# Fitting a nanobody to an ArpU family transcriptional regulator

A surface that mixes leucines with charges of both signs poses a double problem. A binder must cover the hydrophobic side chains closely, yet leave the neighboring acids, bases and backbone groups with water or a suitable partner. The site considered here, on an ArpU family transcriptional regulator, is such a surface, and the binder is a nanobody. Every structure is a prediction, and every statement about binding is inferred from those structures without measurement.

Target sequence: MTAEQLSFMDPVDARAVRKIVIKELKDYRALKVQMENKRECESAGMSLFPSLRDSHNINELKVKQMERALQNSLDDLERLIIEKKYLTASTVKDISIYIDLGIKKNTYYELKKRAIYRLATALGII

Starting nanobody: DVQLQESGGGLVQAGGSLRLSCAASGSTSGVLVWGWWRQAPGKEREFVARISKRGNTYLADSVKGRFTISIDSAENTLALQMNRLKPEDTAVYYCFALSIGDYWGQGTQVTVSS

The predicted pose of the binder on its target:
Amino acid sequence: MTAEQLSFMDPVDARAVRKIVIKELKDYRALKVQMENKRECESAGMSLFPSLRDSHNINELKVKQMERALQNSLDDLERLIIEKKYLTASTVKDISIYIDLGIKKNTYYELKKRAIYRLATALGII
Amino acid sequence: DVQLQESGGGLVQAGGSLRLSCAASGSTSGVLVWGWWRQAPGKEREFVARISKRGNTYLADSVKGRFTISIDSAENTLALQMNRLKPEDTAVYYCFALSIGDYWGQGTQVTVSS
Repeated sequence: MTAEQLSFMDPVDARAVRKIVIKELKDYRALKVQMENKRECESAGMSLFPSLRDSHNINELKVKQMERALQNSLDDLERLIIEKKYLTASTVKDISIYIDLGIKKNTYYELKKRAIYRLATALGII
Repeated sequence: DVQLQESGGGLVQAGGSLRLSCAASGSTSGVLVWGWWRQAPGKEREFVARISKRGNTYLADSVKGRFTISIDSAENTLALQMNRLKPEDTAVYYCFALSIGDYWGQGTQVTVSS
């Protein structure tokens, strides 16, 4: 599928794409912790916290798909930007990231936008 | 955590060469970008070079064509080969490793005499 062919498809709201991908990244951060805790409990033969939902299969698949997208759909610099900006528990300013990488401001934002769209494609959001 | 230790700095005549090394230890599998910064007395720190996990390199314009960055994944070492050195290359050189966290070495002095 060429770039020209894509221009005739339904237009995609760029703000909606960004919003959805960022939400899925933050959810992935929490779900990854949940999966690690579950493995620990299964190894110990224990159940420590009550569950209001039986969504384990869906959550495990979401983690696997996001991990695959991060690992295989992004360049190393793109992946680093996404991980530092959205997958840390603390808020990180964009300027801190691009200064450390020696990247000009405009190039950084171009890479970040491209990374978000590549994740959206890999996850089937667009 | 990642620990970084630079070596190979020293005094060299203009036009000469030096090779800096940065030994990495700890949990390095998550590192996506390795690189070098430098800071001369009284100046802001200056980006020198980076190399990504897949081997893509980038060098600052001021050192392009003279410096080469490489990584030996088997020995967890980052190298900066510095050729045709100039007095303005005089600085403390810091290696860095970037993952979700940031890791920096203590620095190694490079002095280029005219």

Residues are numbered sequentially along each chain, not by an antibody scheme. In the starting model, the nanobody's L32 and V33 in CDR1 and L98 in CDR3 gather around the target's L80. CDR2 meets the target's D76, while framework residues W37, R45 and F47 lie against the target stretch from I99 to G102.

Each design makes one mutation in the template, the best nanobody so far, and is compared with it.

## Design 1: L98→K

After L98→K, the nanobody likely binds as before. The CDR3 leucine packs against the target's L80, K84 and L101. Lysine keeps the contacts with both leucines and forms a salt bridge with the target's D100, but it no longer touches K84, and the nanobody's V33 loses contact with L101. The new ion pair may just offset the lost packing. The template keeps L98.

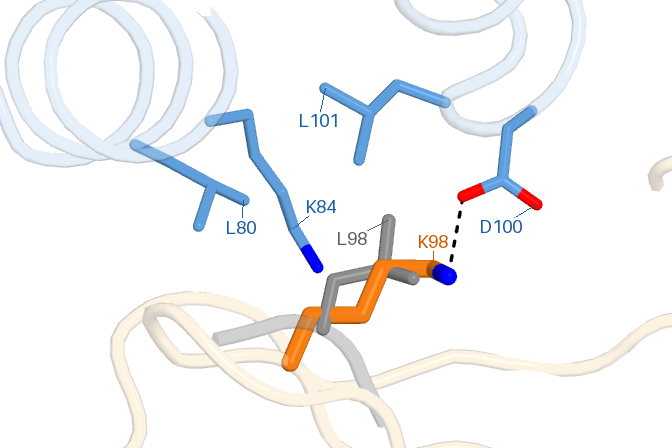
L98→K beside target L80, K84, D100 and L101, with the old side chain in gray, the new one in orange and target residues in blue, as in the other close-ups. Here and below, any dashes link polar atoms that lie close in one sampled model; the description keeps to bonds found in a majority of the models.

## Design 2: S52→T

Predicted affinity for the S52→T variant goes up. In this comparison, both serine and threonine at this CDR2 position pack against the target's D76 and hydrogen bond to it, so the contacts offer no clear explanation. Threonine's extra methyl group may improve the fit or steady the loop while keeping the side chain small and polar. T52 enters the template.

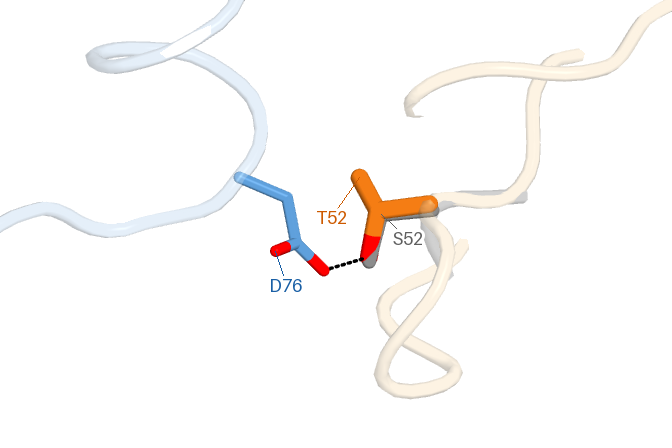
S52→T beside target D76.

## Design 3: S99→G

In the presence of S99→G, predicted binding appears unaffected. The CDR3 serine hydrogen bonds through its backbone to the target's K84, whereas glycine only grazes L80 and K84. Neither that bond nor the serine side chain seems to contribute much. The template keeps S99.

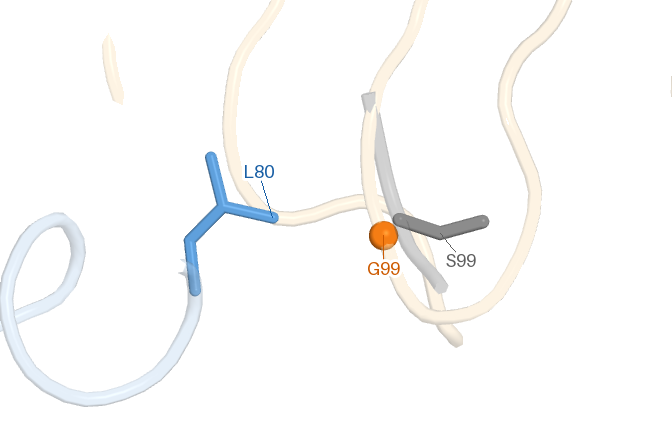
S99→G beside target L80.

## Design 4: L98→F

The L98→F variant is likely to bind the target more avidly than the template. In the current template, L98 touches the target's L80, K84, D100 and L101, and phenylalanine touches the same residues. Its broad, flat ring plausibly covers the leucines and the aliphatic stem of K84 more fully.

Elsewhere, the nanobody's R50 gains a hydrogen bond to the backbone of target G102, and its I100 loses a backbone hydrogen bond to K84, so a small readjustment of the interface may also contribute. F98 joins T52 in the template.

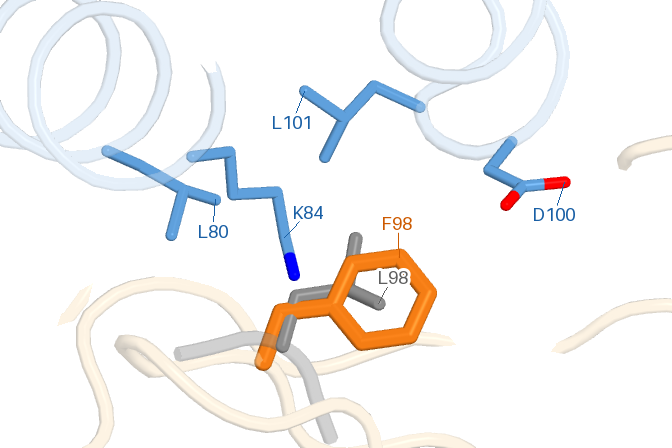
L98→F beside target L80, K84, D100 and L101.

## Design 5: F98→W

After F98→W, the nanobody likely binds much more loosely. Tryptophan reaches the same target residues as phenylalanine, L80, K84, D100 and L101, but the nanobody's V33 loses its packing against L101. The larger indole may crowd the surrounding interface. The V33 contact is unlikely to be the whole explanation, since L98→K loses it without a predicted penalty. F98 stays.

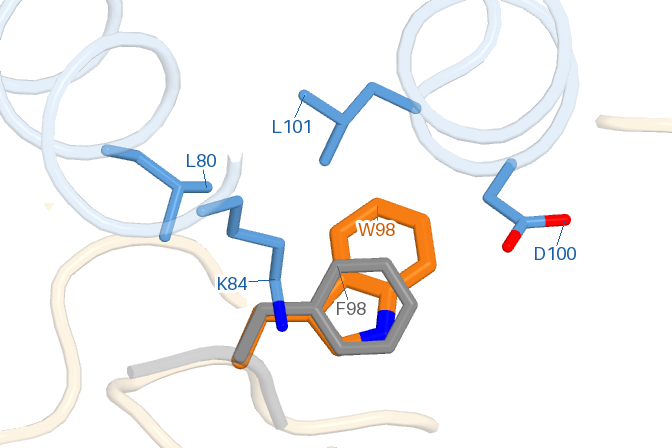
F98→W beside target L80, K84, D100 and L101.

## Design 6: N56→A

Predicted affinity for the N56→A variant stays the same. Neither side chain at this CDR2 position makes a persistent contact with the target. The nanobody's R50 loses its hydrogen bond to the backbone of target G102, which suggests that this particular bond is dispensable. The template keeps N56.

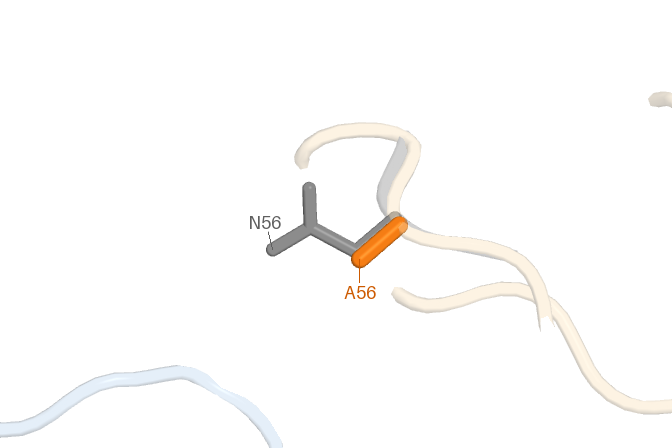
N56→A, with no target residue near enough to be drawn.

## Design 7: F98→Y

In the presence of F98→Y, predicted binding appears greatly diminished. Tyrosine preserves the ring's contacts with the target's L80, K84, D100 and L101 and adds a hydrogen bond to the backbone of D100. As with tryptophan, however, the nanobody's V33 loses contact with L101.

A hydroxyl group needs room and must shed water to enter an interface. Here the new bond apparently fails to repay those costs. F98 stays.

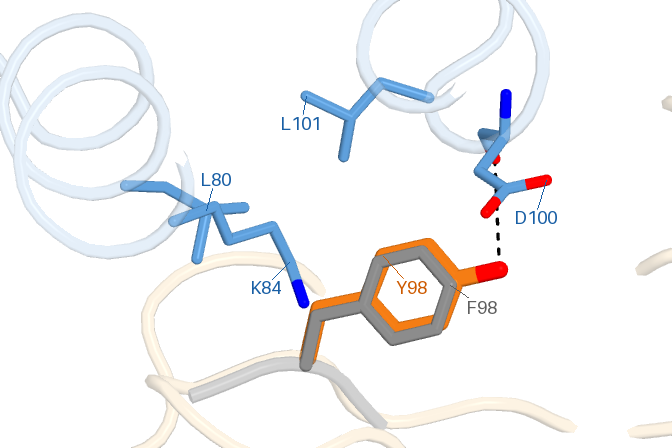
F98→Y beside target L80, K84, D100 and L101.

## Design 8: R54→L

The R54→L variant is likely to bind the target less avidly than the template. The CDR2 arginine forms a salt bridge with the target's D76 and a hydrogen bond to the backbone of L74. Leucine can make neither, although it still packs against D76 and keeps the bond from its own backbone to that residue. The loss probably reflects how well a positively charged hydrogen bond donor suits this acidic part of the target. R54 stays.

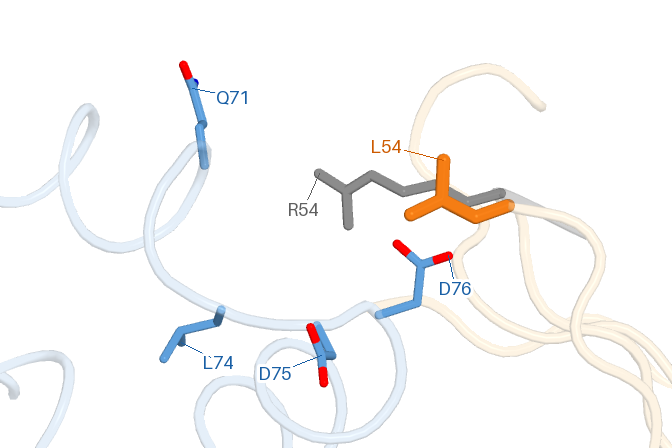
R54→L beside target Q71, L74, D75 and D76.

## Design 9: T52→K

After T52→K, the nanobody likely binds far more loosely. In the current template, threonine simply packs against the target's D76. Lysine keeps that contact and extends to D75, where it packs and forms a salt bridge. The nanobody's L32 also comes to touch D76, while its R45 loses the salt bridge to target D100.

These wider changes suggest that the long side chain shifts how the nanobody sits, gaining one ion pair at the expense of another. T52 stays.

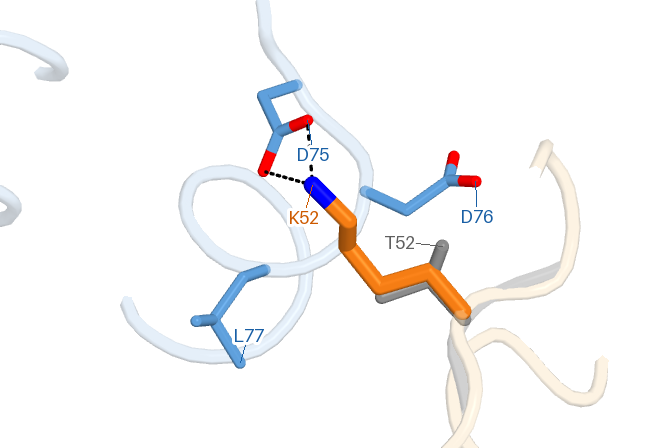
T52→K beside target D75, D76 and L77.

## Design 10: L32→K

Predicted affinity for the L32→K variant goes down sharply. The CDR1 leucine packs against the target's R79 and L80. Lysine retains both contacts and forms a salt bridge with E83, but it also places a positive charge near R79. In addition, the nanobody's R54 loses its hydrogen bond to the backbone of target L74. Repulsion and a less hydrophobic cover for L80 probably outweigh the salt bridge. L32 stays.

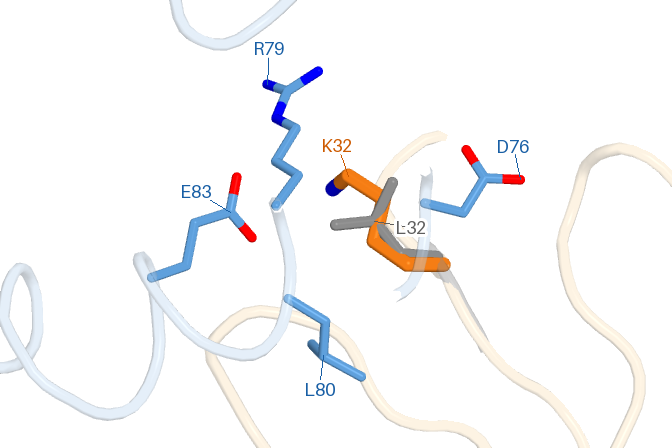
L32→K beside target D76, R79, L80 and E83.

## Design 11: R50→F

In the presence of R50→F, predicted binding appears much diminished. This CDR2 arginine hydrogen bonds to the backbone of the target's L101 and G102, where a helix gives way to a loop. Phenylalanine replaces those bonds with packing against L77, L101 and I103. Although these neighbors are hydrophobic, the ring probably leaves the backbone carbonyls without a donor. R50 stays.

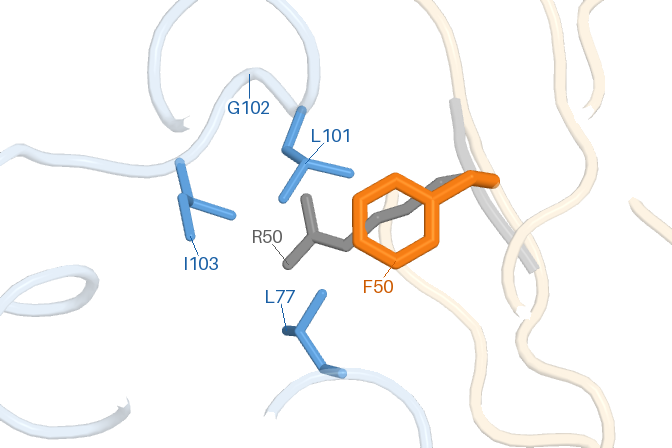
R50→F beside target L77, L101, G102 and I103.

## Design 12: L32→I

The L32→I variant is likely to bind the target less avidly than the template. Isoleucine keeps the contacts with the target's R79 and L80 and adds one with D76, so no lost contact explains the result. The two side chains are isomers, which points to shape: branching at the β-carbon may fit less well, or bring nonpolar atoms against the aspartate. L32 stays.

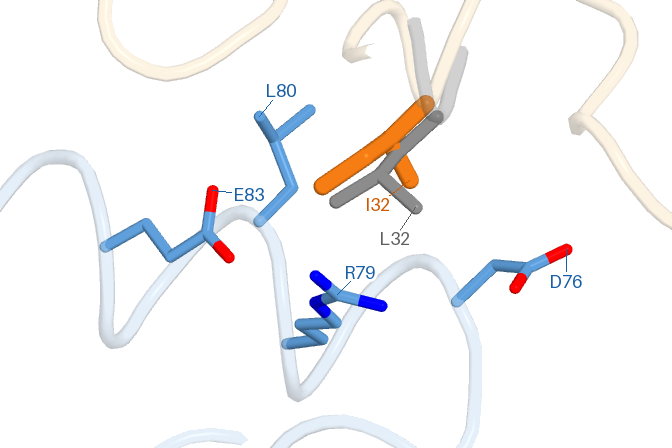
L32→I beside target D76, R79, L80 and E83.

## Design 13: R50→K

After R50→K, the nanobody likely binds much more loosely. The modelling yields no reliable placement for this variant, so its contacts cannot be compared with arginine's bonds to the backbone of target L101 and G102. Positive charge alone appears insufficient. Lysine is shorter and lacks the planar guanidinium group that can donate hydrogen bonds in several directions. R50 stays.

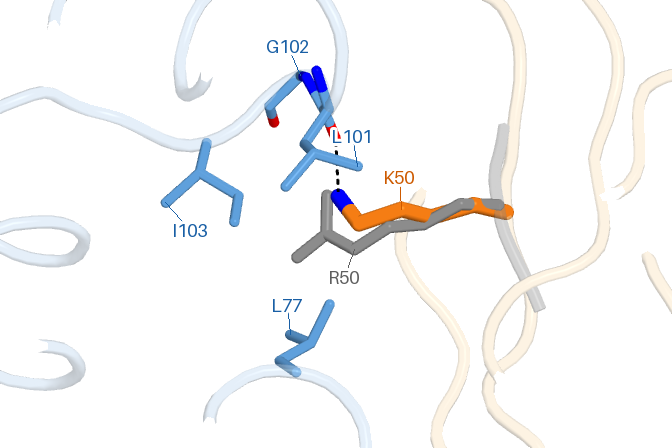
R50→K beside target L77, L101, G102 and I103.

## Design 14: G101→E

Predicted affinity for the G101→E variant is essentially unchanged. The nanobody's G101, in CDR3, only brushes the target's K84. Glutamate could in principle pair with that lysine, but it makes no lasting target contact and presumably remains in solvent. The template keeps G101.

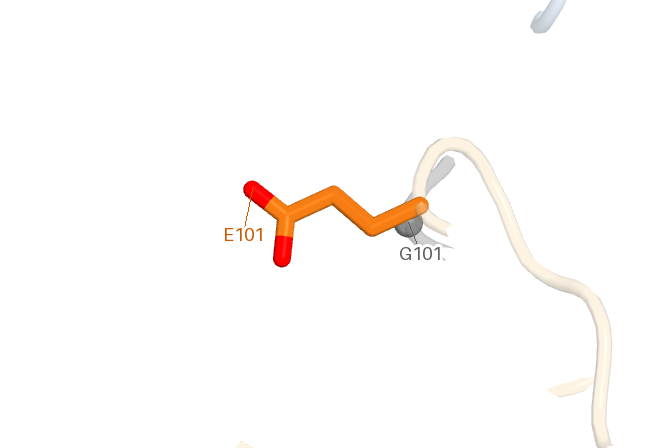
G101→E, with no target residue near enough to be drawn.

## Design 15: F98→I

In the presence of F98→I, predicted binding appears strongly diminished. Isoleucine still packs against the target's L80, K84 and L101 but does not reach D100. The nanobody's I100 regains its backbone hydrogen bond to K84, apparently to little benefit. A smaller, β-branched side chain probably cannot fill the space as the phenyl ring does. F98 stays.

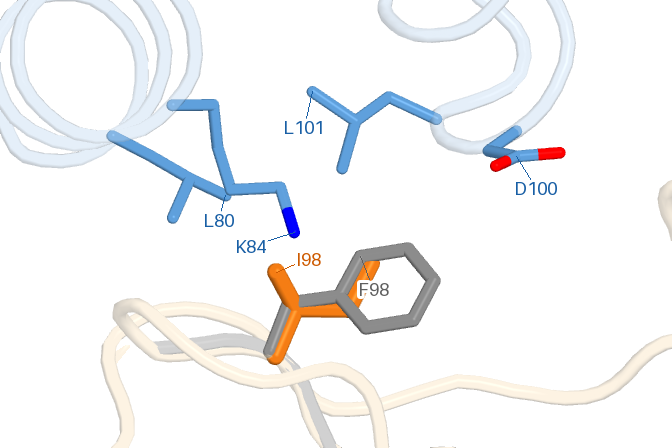
F98→I beside target L80, K84, D100 and L101.

## Design 16: R50→Q

The R50→Q variant is likely to bind the target far less avidly than the template. As with lysine, the model settles on no trustworthy arrangement, so the new contacts are unknown. Glutamine can donate hydrogen bonds, but it is neutral and may be too short to reach the backbone of target L101 and G102 as arginine does. R50 stays.

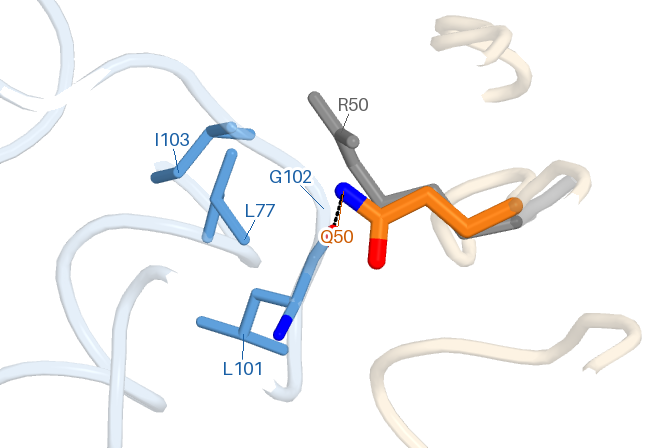
R50→Q beside target L77, L101, G102 and I103.

## What the target asks of a binder

The best design is design 4, which carries S52→T and L98→F. It is predicted to bind much better than the starting nanobody, although confidence in its modelled interface is only moderate.

Final nanobody: DVQLQESGGGLVQAGGSLRLSCAASGSTSGVLVWGWWRQAPGKEREFVARITKRGNTYLADSVKGRFTISIDSAENTLALQMNRLKPEDTAVYYCFAFSIGDYWGQGTQVTVSS

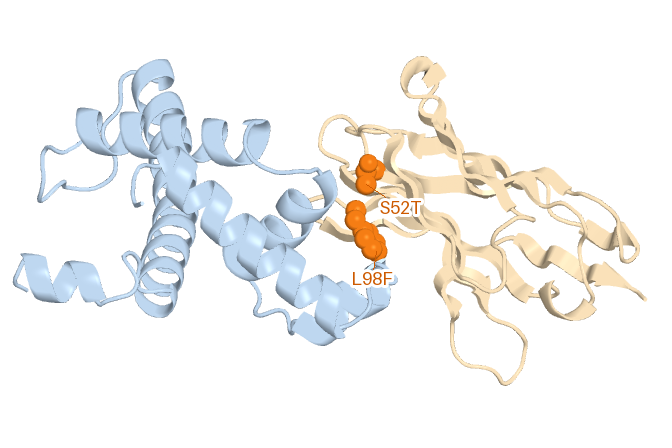
The whole final complex, with the target in pale blue, the nanobody in pale orange and the side chains that differ from the start as orange spheres.

Over the target's L80 and L101, the predictions favor nonpolar side chains of a particular shape. Phenylalanine is the best of those tried at nanobody position 98, where tryptophan, tyrosine and isoleucine all fall far short of it. At position 32, leucine is preferred to its isomer and, by a wider margin, to lysine, whose charge lies close to the target's R79.

On the polar parts of the site, the predictions favor arginine at nanobody position 50, facing the backbone of target L101 and G102, and at position 54, pairing with target D76. Position 52 suits a compact threonine. The nanobody's V33, W37, R45, F47, K53, I100 and D102 also contact the target but remain untested, while the mutations tried at its positions 56, 99 and 101 make little predicted difference.

Overall, the predictions argue against replacing either arginine, enlarging the ring at position 98, or putting lysine at position 32 or 52. In these models, a new salt bridge or hydrogen bond does not make up for a side chain that suits its surroundings poorly.